# Substitutions in a minibinder for a Harpellales Ssb-like protein

A tryptophan, flanked by leucines in a loop near the end of the chain, was the most distinctive residue of this site. The target was a single-stranded DNA binding protein from Harpellales with an Ssb-like OB fold, possibly represented here by just one domain. All structures and binding effects below were computed, and none was measured.

Target sequence: MYLNKPSNRLVLISEFKPSMRGFDCEFIVLNCAIPTKLRDGGQVCKFKVSDKSGSIVLTLWGDSGEFIKPGDILRLEGAEAKLFKNTIFVTTSRYGKIKRIGENNMIFNELPFFSEVLWLTEEEHQMRQNENQPL

Starting minibinder, 73 residues: MIIFNLFSDGTIIVIPYENGKPKYAYEVKVDPNDVEKEALRIAKSIAKKLGRKLVKSEYSKDKIKQIIYKFKQ

Co-folded model of the target and the binder:
């Protein structure tokens, strides 16, 4: 079996959806939160990251986030997008890779911040479709 | 402005803007052959509710198709 070199398109932050996985993306780190210790002794690090289409929260478990600093340009190979409290974030999948490929030379727009967008259920969307209010 | 992300399995992600920024996102499932038609129908319905004209602005065509509709006076 032959594998052609894939012409993989990088997915933009504005194109992420919940449960999307196995995709590649690239963004610059804008800021880092203080790591949070988990009950099982692990840790989680959260970052605000951005590309030309907007910004999102990047969440990394374990020690993969320890070397990441504002200004780093990251490439995720095998990324995953998920919901937490009805807002979207991006992370690496179990078999995904995160690479630091540069710094401070990427075009980005911090707005929109897609992790502040509320993902509606079908019921919530239908309720917003109703234009009449009870009298 | 509305961002539509169209997926080959018939999933449409709709991200309408309010006051210059997106506040909500939701999913619509349709026949995979009808994703562009349904996105246009949704965009026209919103434009009618707002009393504004619809303008298609930009898109990408790879694995994920993104269509952005804007409104003019």
């Amino acid at each position: 079996m032959y594998l052609n070199k894939p012409s993989n398109r990088l997915v933009l932050i504005s194109e992420f959806k919940p449960s999307m996985r196995g995709f590649d993306c690239e963004f610059i780190v804008l800021n880092c939160a203080i790591p949070t210790k988990l009950r099982d002794g692990g840790q989680v690090c959260k970052f605000k990251v951005s590309d030309k289409s907007g910004s999102i929260v990047l969440t990394l478990w374990g020690d993969s986030g320890e070397f990441i600093k504002p200004g780093d340009i990251l490439r995720l190979e095998g990324a995953e997008a998920k919901l937490f409290k009805n807002t979207i974030f991006v992370t690496t999948s179990r078999y995904g890779k995160i690479k630091r490929i540069g710094e401070n030379n990427m075009i980005f727009n911090e707005l929109p911040f897609f992790s502040e967008v509320l993902w509606l259920t079908e019921e919530e969307h239908q309720m917003r479709q109703n234009e009449n209010q009870p009298l | 402005m509305i961002i539509f992300n169209l997926f080959s399995d018939g999933t449409i992600i709709v991200i309408p803007y309010e006051n210059g920024k997106p506040k909500y996102a939701y999913e619509v499932k349709v026949d995979p052959n009808d994703v562009e038609k349904e996105a246009l129908r949704i965009a026209k319905s919103i434009a009618k509710k707002l009393g504004r004209k619809l303008v298609k602005s930009e898109y990408s065509k790879d694995k994920i198709k993104q269509i952005i509709y804007k409104f003019k006076q």

A script chose the substitutions, and each variant was built on the best design so far and compared with it.

## Y24F

The binder's Tyr24 lay against target Leu118, Leu120 and Arg128 and hydrogen-bonded to the arginine. By the model's reckoning, the Y24F variant bound about as well as the starting design, which was retained. Phenylalanine lost the hydrogen bond but kept those neighbors and reached target Leu135, suggesting that the ring mattered more than its hydroxyl.

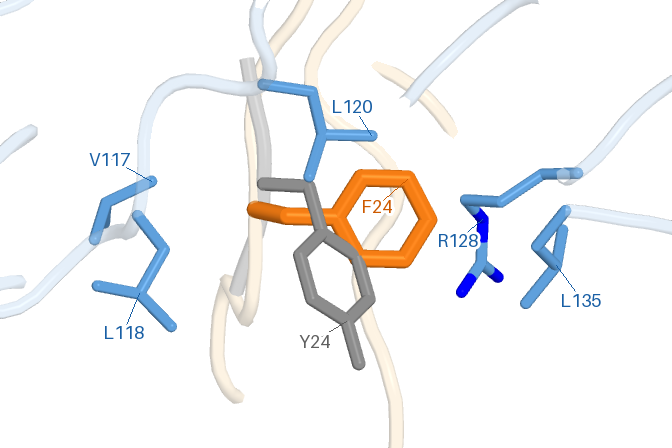
Y24F near target Leu118, Leu120, Arg128 and Leu135, with the old side chain gray, the new one orange and target residues blue. Only one of the repeated predictions is pictured each time, with dashes for its possible hydrogen bonds; the description keeps to bonds found in a majority of the models.

## F7I/I15M

On the binder's first two strands, Phe7 rested on target Lys17, while Ile15 only grazed Ser14 and Phe114. In silico, F7I/I15M lowered affinity. Ile7 met target Glu15 and Lys17, and Met15 met Pro112 and Phe114, but the binder shifted and lost contacts elsewhere, including its salt bridge to Arg9. The reshaped side chains may have fitted only at their neighbors' expense.

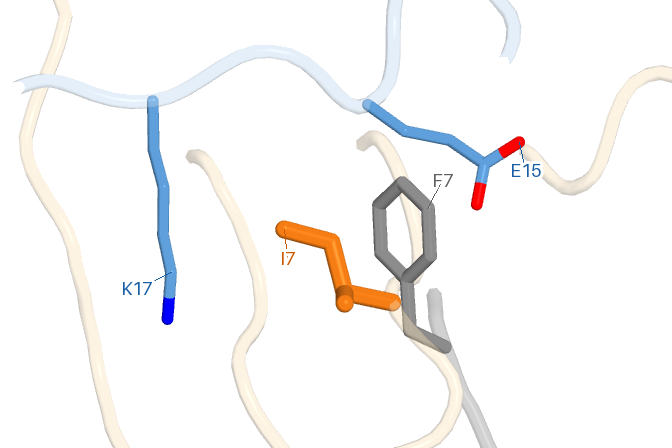
F7I beside target Glu15 and Lys17, with the old binder overlaid on the new pose.

## K21L/D62G

In the binder's loops, Lys21 brushed target Glu116, and Asp62 formed the salt bridge with Arg9. Swapping in K21L/D62G gave a stronger predicted binder, which became the best design so far. Leu21 settled against target Pro112, while Gly62 had no lasting partner. Leucine plausibly suited the nonpolar proline ring, and glycine may have relaxed its loop, but their contributions could not be separated.

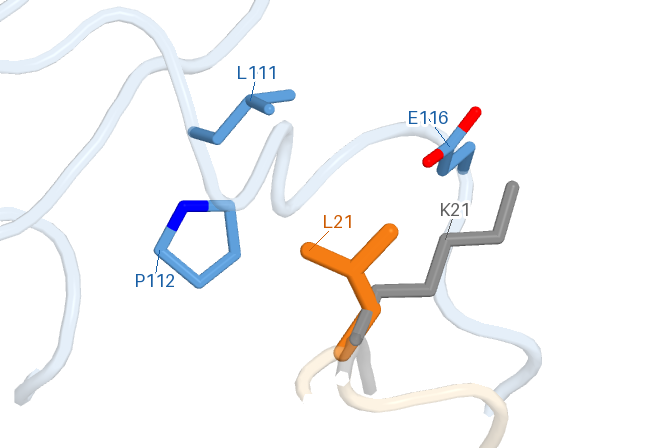
K21L near target Leu111, Pro112 and Glu116.

## F7Q/Y26N

The binder's Phe7 leaned on target Lys17, and Tyr26, on the third strand, on His125. The model rated F7Q/Y26N a far weaker binder than the best design so far. It could not place the variant reliably, so new contacts were unknown. Replacing both rings with polar amides probably removed useful packing surface.

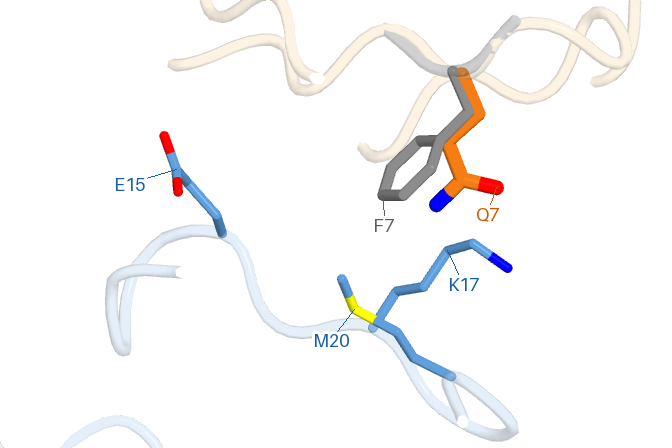
F7Q overlaid on the earlier design's pose, near target Glu15, Lys17 and Met20.

## Y26F/I64F

The binder's Tyr26 touched target His125, and its loop residue Ile64 sat against Val11, Glu15 and Met20. In silico, Y26F/I64F lowered affinity sharply. Both phenylalanines kept those partners, and the Phe64 backbone hydrogen-bonded to Glu15, but binder Gln66 lost its bond to target Ser14. Crowding at position 64 or the missing hydroxyl at 26 could have contributed, though the contacts hardly explained so large a drop.

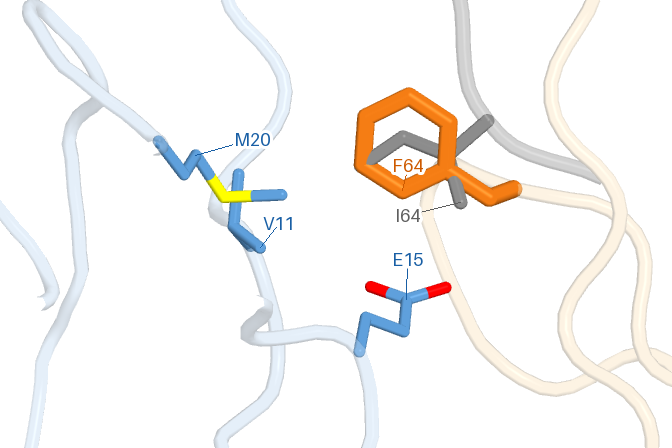
I64F against target Val11, Glu15 and Met20.

## Y24G/Y26F

The binder's Tyr24 covered target Leu118, Leu120 and Arg128, with Tyr26 nearby on His125. Introducing Y24G/Y26F left a far weaker predicted binder, with no dependable placement on the target. Glycine would have uncovered the leucines and loosened the loop, although Y26F had now appeared in two large declines and could have shared the blame.

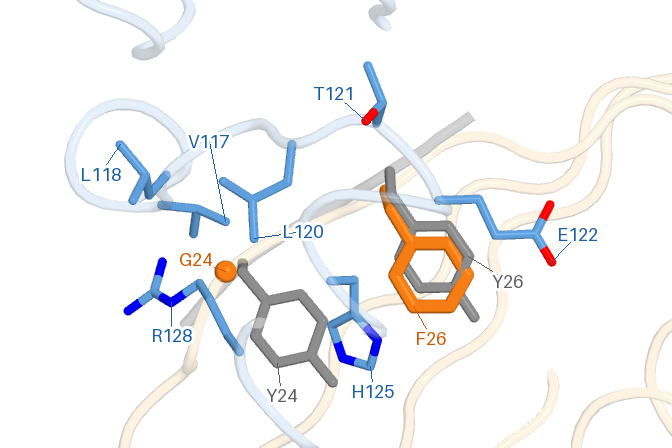
Y24G/Y26F near target Leu118, Leu120, His125 and Arg128.

## N5Y/Y24Q

Asn5, on the binder's first strand, hydrogen-bonded to the backbone of target Ser14, while Tyr24 lay over Leu118, Leu120 and Arg128. By the model's reckoning, N5Y/Y24Q bound far more weakly than the best design so far. Its position on the target was uncertain. Tyrosine may have been too bulky for the asparagine's place, and glutamine was probably a poor cover for leucines.

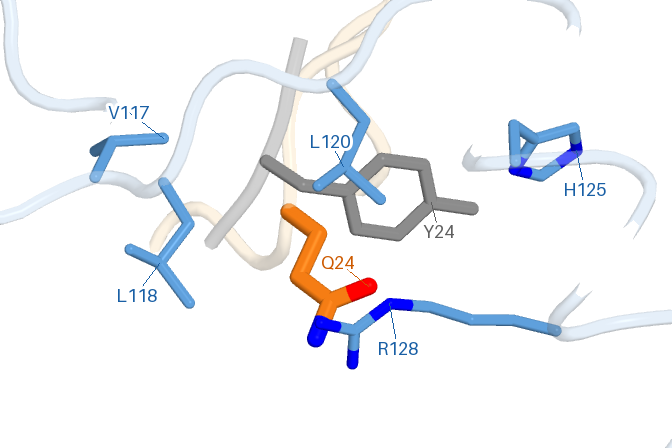
Y24Q near target Leu118, Leu120, His125 and Arg128.

## K49R/Q66F

Lys49, in the binder's helix, touched target Pro134, and Gln66, on the fifth strand, hydrogen-bonded to Ser14. In silico, K49R/Q66F reduced affinity. Arg49 bonded to target Gln129, but Phe66 found no stable partner and binder Leu21 left Pro112. A phenyl ring cannot replace an amide's hydrogen bond, which may account for part of the loss.

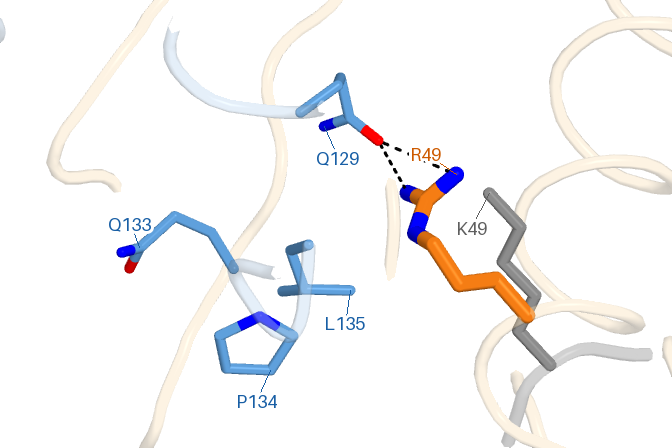
K49R near target Gln129, Gln133, Pro134 and Leu135.

## F7I/A25P

The binder's Phe7 met target Lys17, while Ala25 touched Trp119 and paired its backbone with those of Leu118 and Leu120. Swapping in F7I/A25P made the predicted binding far weaker, and the model found no trustworthy arrangement. Proline lacks the amide hydrogen that such pairing needs, making it a likely cause, though F7I had also featured in an earlier decline.

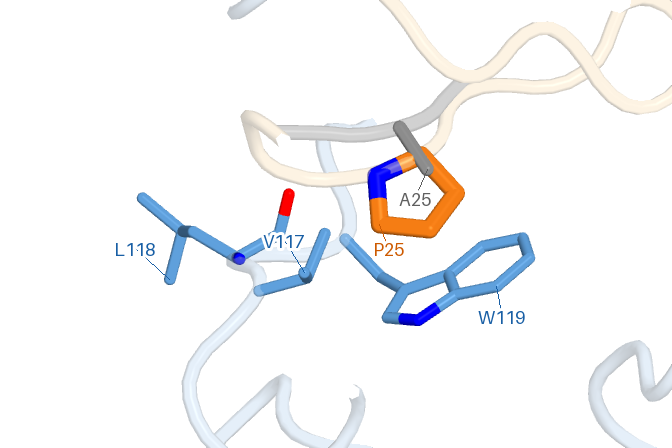
A25P overlaid on the earlier design's pose, beside target Val117, Leu118 and Trp119.

## K23Y/I64E

The binder's Lys23 made a backbone hydrogen bond with target Leu118, and Ile64 nestled against Val11, Glu15 and Met20. The model judged K23Y/I64E a weaker binder than the best design so far. Tyr23 preserved the backbone bond, whereas Glu64 held no persistent contact. A carboxylate seemed ill suited to a patch of nonpolar side chains and another glutamate.

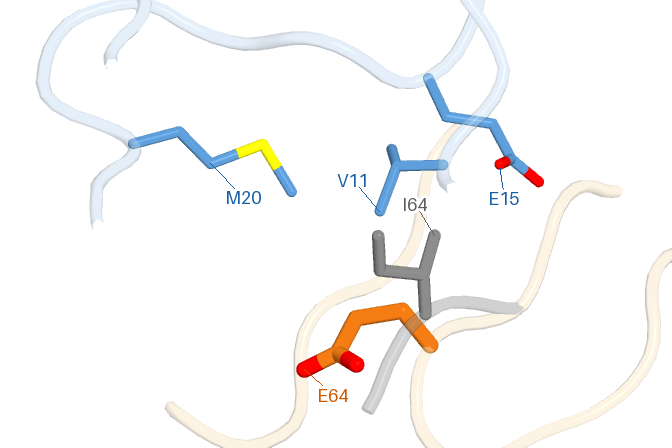
I64E near target Val11, Glu15 and Met20.

## Y24F/A25M

The binder's Tyr24 lay on target Leu118, Leu120 and Arg128, and Ala25 sat by Trp119, backbone-bonded to both leucines. In silico, Y24F/A25M lowered affinity. Met25 kept those bonds and touched target Phe114, Val117 and Trp119, but Phe24 now met only Leu120 and His125. Binder Lys23 and Gln66 also lost their hydrogen bonds. Since Y24F alone had been neutral, the larger methionine probably pushed the loop out of place.

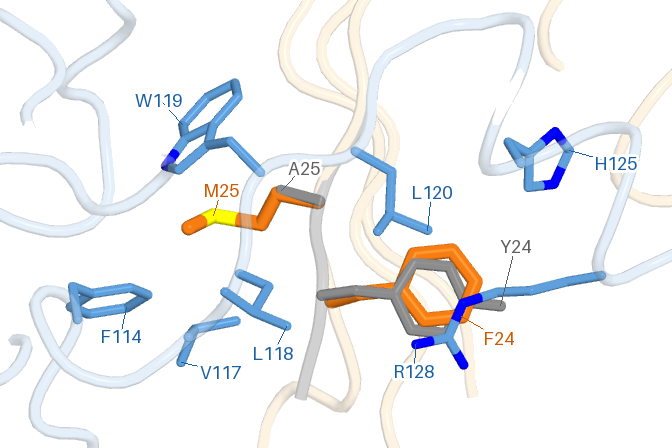
Y24F/A25M among target Phe114, Val117, Leu118, Trp119, Leu120 and His125.

## I13T

Ile13, on the binder's second strand, contacted target Lys17 and Trp119. Introducing I13T produced a stronger predicted binder, and it became the best design so far. Threonine kept both partners. Elsewhere, binder Glu27 reached target Trp119 and Asn5 reached Glu15, while Ile64 lost Met20. A smaller, more polar branched side chain may have sat more comfortably beside the lysine and let neighbors approach.

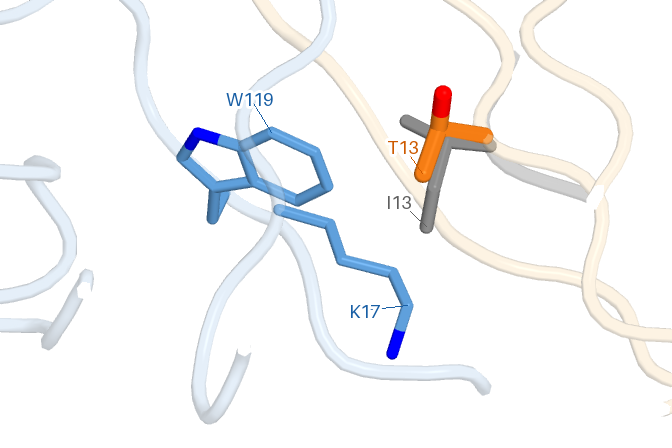
I13T beside target Lys17 and Trp119.

## E27M/K61R

Glu27, on the binder's third strand, touched target Trp119, while the loop residue Lys61 had no regular partner. By the model's reckoning, E27M/K61R bound about as well as the best design so far, and it was not carried forward. Met27 spread across target Lys17, Pro18 and Trp119, and Arg61 formed a salt bridge with Glu15. These contacts did not explain the lack of gain.

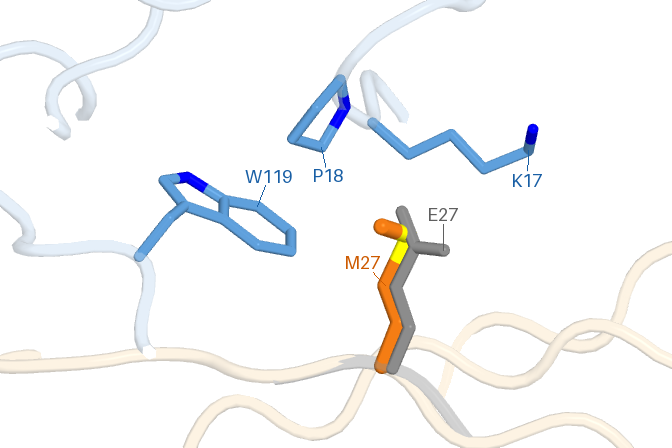
E27M near target Lys17, Pro18 and Trp119.

## N5H/Y26I

The binder's Asn5 bonded to the backbone of target Ser14 and touched Glu15, while Tyr26 rested on His125. In silico, N5H/Y26I weakened binding. His5 kept Glu15 but lost the hydrogen bond. Ile26 still met His125, yet binder Tyr24 left both target leucines and Lys23 lost its backbone bond. Either the missing bond at position 5 or the disturbed loop could have been responsible.

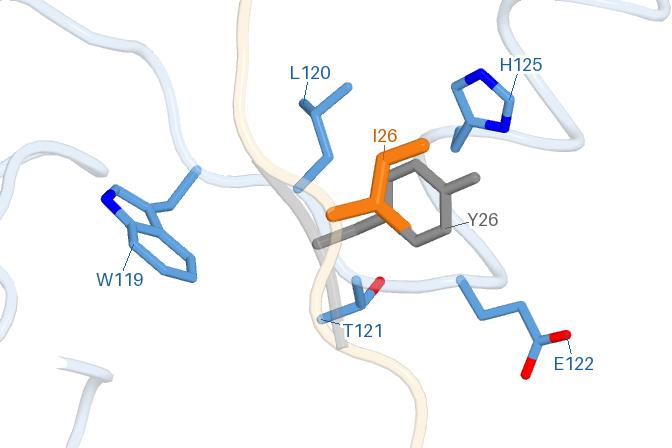
Y26I near target Trp119, Leu120, Glu122 and His125.

## K61R

The binder's Lys61 made no lasting contact with the target. Swapping in K61R alone left predicted binding essentially unchanged, so lysine stayed. Arg61 touched target Leu12 and formed a salt bridge with Glu15, but also approached Lys52. Repulsion from that like charge may have offset the attraction.

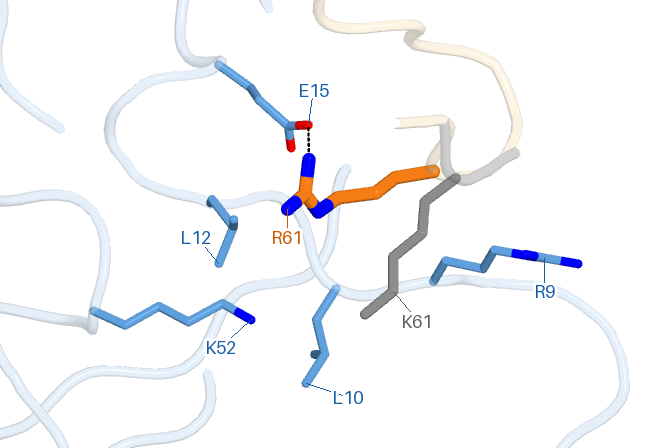
K61R near target Leu12, Glu15 and Lys52.

## N5R/Y17F

The binder's Asn5 engaged target Glu15 and the Ser14 backbone, and its loop residue Tyr17 lay on Pro112. The model rated N5R/Y17F far weaker in binding than the best design so far. Arg5 kept the hydrogen bond but lost Glu15, and Phe17 left the proline. Binder Thr11 and Thr13 also lost target Lys17, and Phe7 lost Met20. The long arginine may have pried the strands away, although the missing tyrosine hydroxyl could also have mattered.

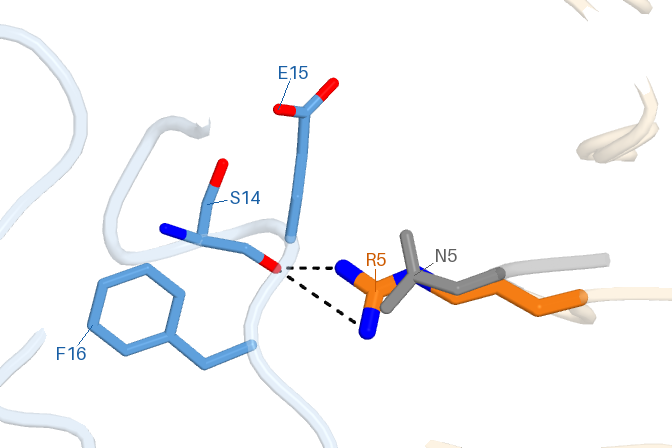
N5R beside target Ser14, Glu15 and Phe16.

## L21Y

The binder's Leu21 rested against target Pro112. In silico, L21Y did not appreciably alter affinity, and leucine was retained. Tyr21 touched target Leu111, Pro112 and Glu116 and hydrogen-bonded to Glu116 and the Phe113 backbone, while binder Glu18 gained a salt bridge with Arg128. The new polar bonds may merely have replaced bonds to water.

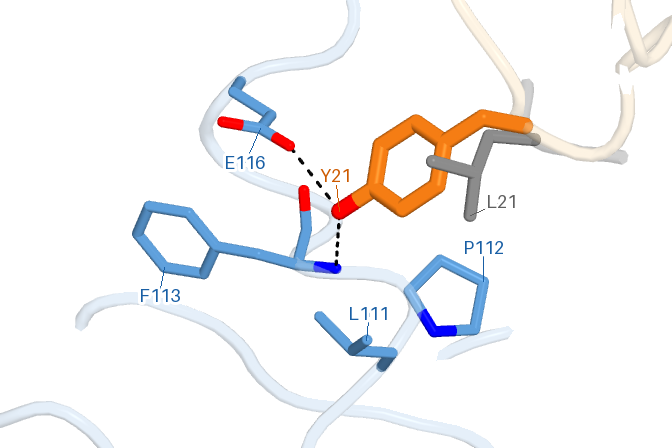
L21Y among target Leu111, Pro112, Phe113 and Glu116.

## I15V/K23R

The binder's Ile15 touched target Phe114, and Lys23 was backbone-bonded to Leu118. Introducing I15V/K23R gave an equally good predicted binder, which was not adopted. The shorter Val15 fell away from Phe114, and Arg23 kept the backbone bond. The Phe114 contact may have been minor, or offset by gains elsewhere, such as binder Lys63 reaching target Arg9.

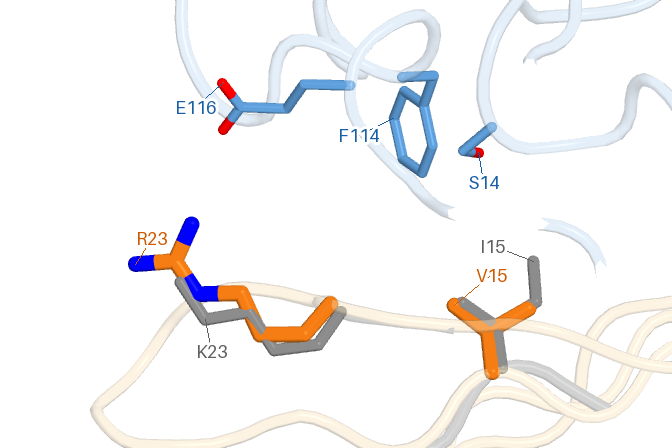
I15V/K23R near target Ser14, Phe114 and Glu116.

## Y24F/E27M

The binder's Tyr24 lay over target Leu118, Leu120 and Arg128, and Glu27 touched Trp119. By the model's reckoning, Y24F/E27M bound more strongly than the best design so far and replaced it. Phe24 kept its partners and added target Leu135, while Met27 covered Lys17, Pro18 and Trp119. Binder Glu18 also reached Leu135, Lys49 touched Pro134, and the Gly62 backbone bonded to Glu15. Each substitution had appeared in a neutral variant, so the gain may have needed both nonpolar side chains or the current background.

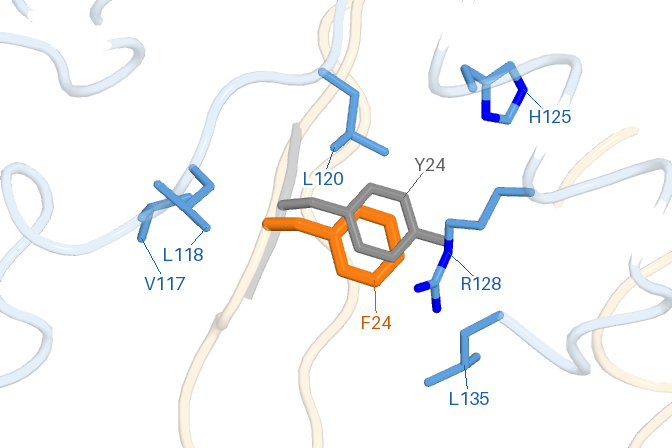
Y24F against target Leu118, Leu120, Arg128 and Leu135.

## The resulting design

The best design overall carried I13T/K21L/Y24F/E27M/D62G. It was predicted to bind far better than the start, with a confidently modelled interface.

Final sequence: MIIFNLFSDGTITVIPYENGLPKFAYMVKVDPNDVEKEALRIAKSIAKKLGRKLVKSEYSKGKIKQIIYKFKQ

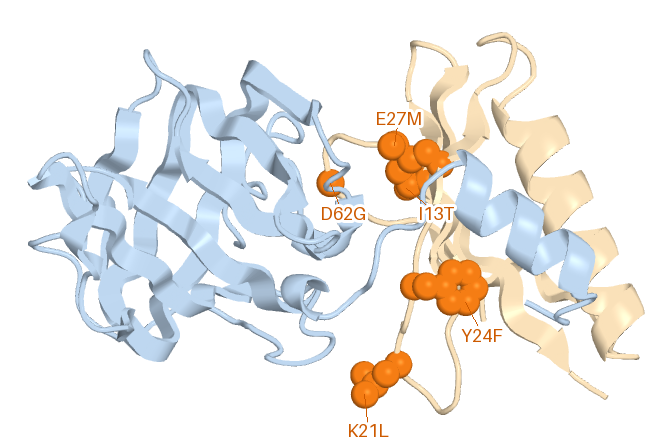
The final complex, with the target pale blue, the binder pale orange and the side chains that differ from the start as orange spheres.

## What this target wants from a binder

The predictions favored backbone pairing of binder positions 23 and 25 with target Leu118 and Leu120, with a small alanine at 25 and an aromatic ring at 24 covering the leucines. Around target Lys17 and Trp119, they favored the binder's Phe7, Thr13 and, together with Phe24, Met27. Binder Tyr26 on target His125 was best left alone, as was Tyr17 on Pro112, which leucine or tyrosine at 21 also served.

Along the target's Val11 to Met20 stretch, the preferred binder residues were Asn5 and Gln66 for hydrogen bonds to Ser14, and the aliphatic Ile64 for packing.

The changes to avoid were proline or bulk at 25, larger residues at 5, loss of the rings at 7, 24 or 26, an acid or ring at 64, and phenylalanine at 17, 26 or 66. All were tested in pairs, so individual blame remained an inference. Extra salt bridges and hydrogen bonds from positions 21 and 61 brought no predicted benefit.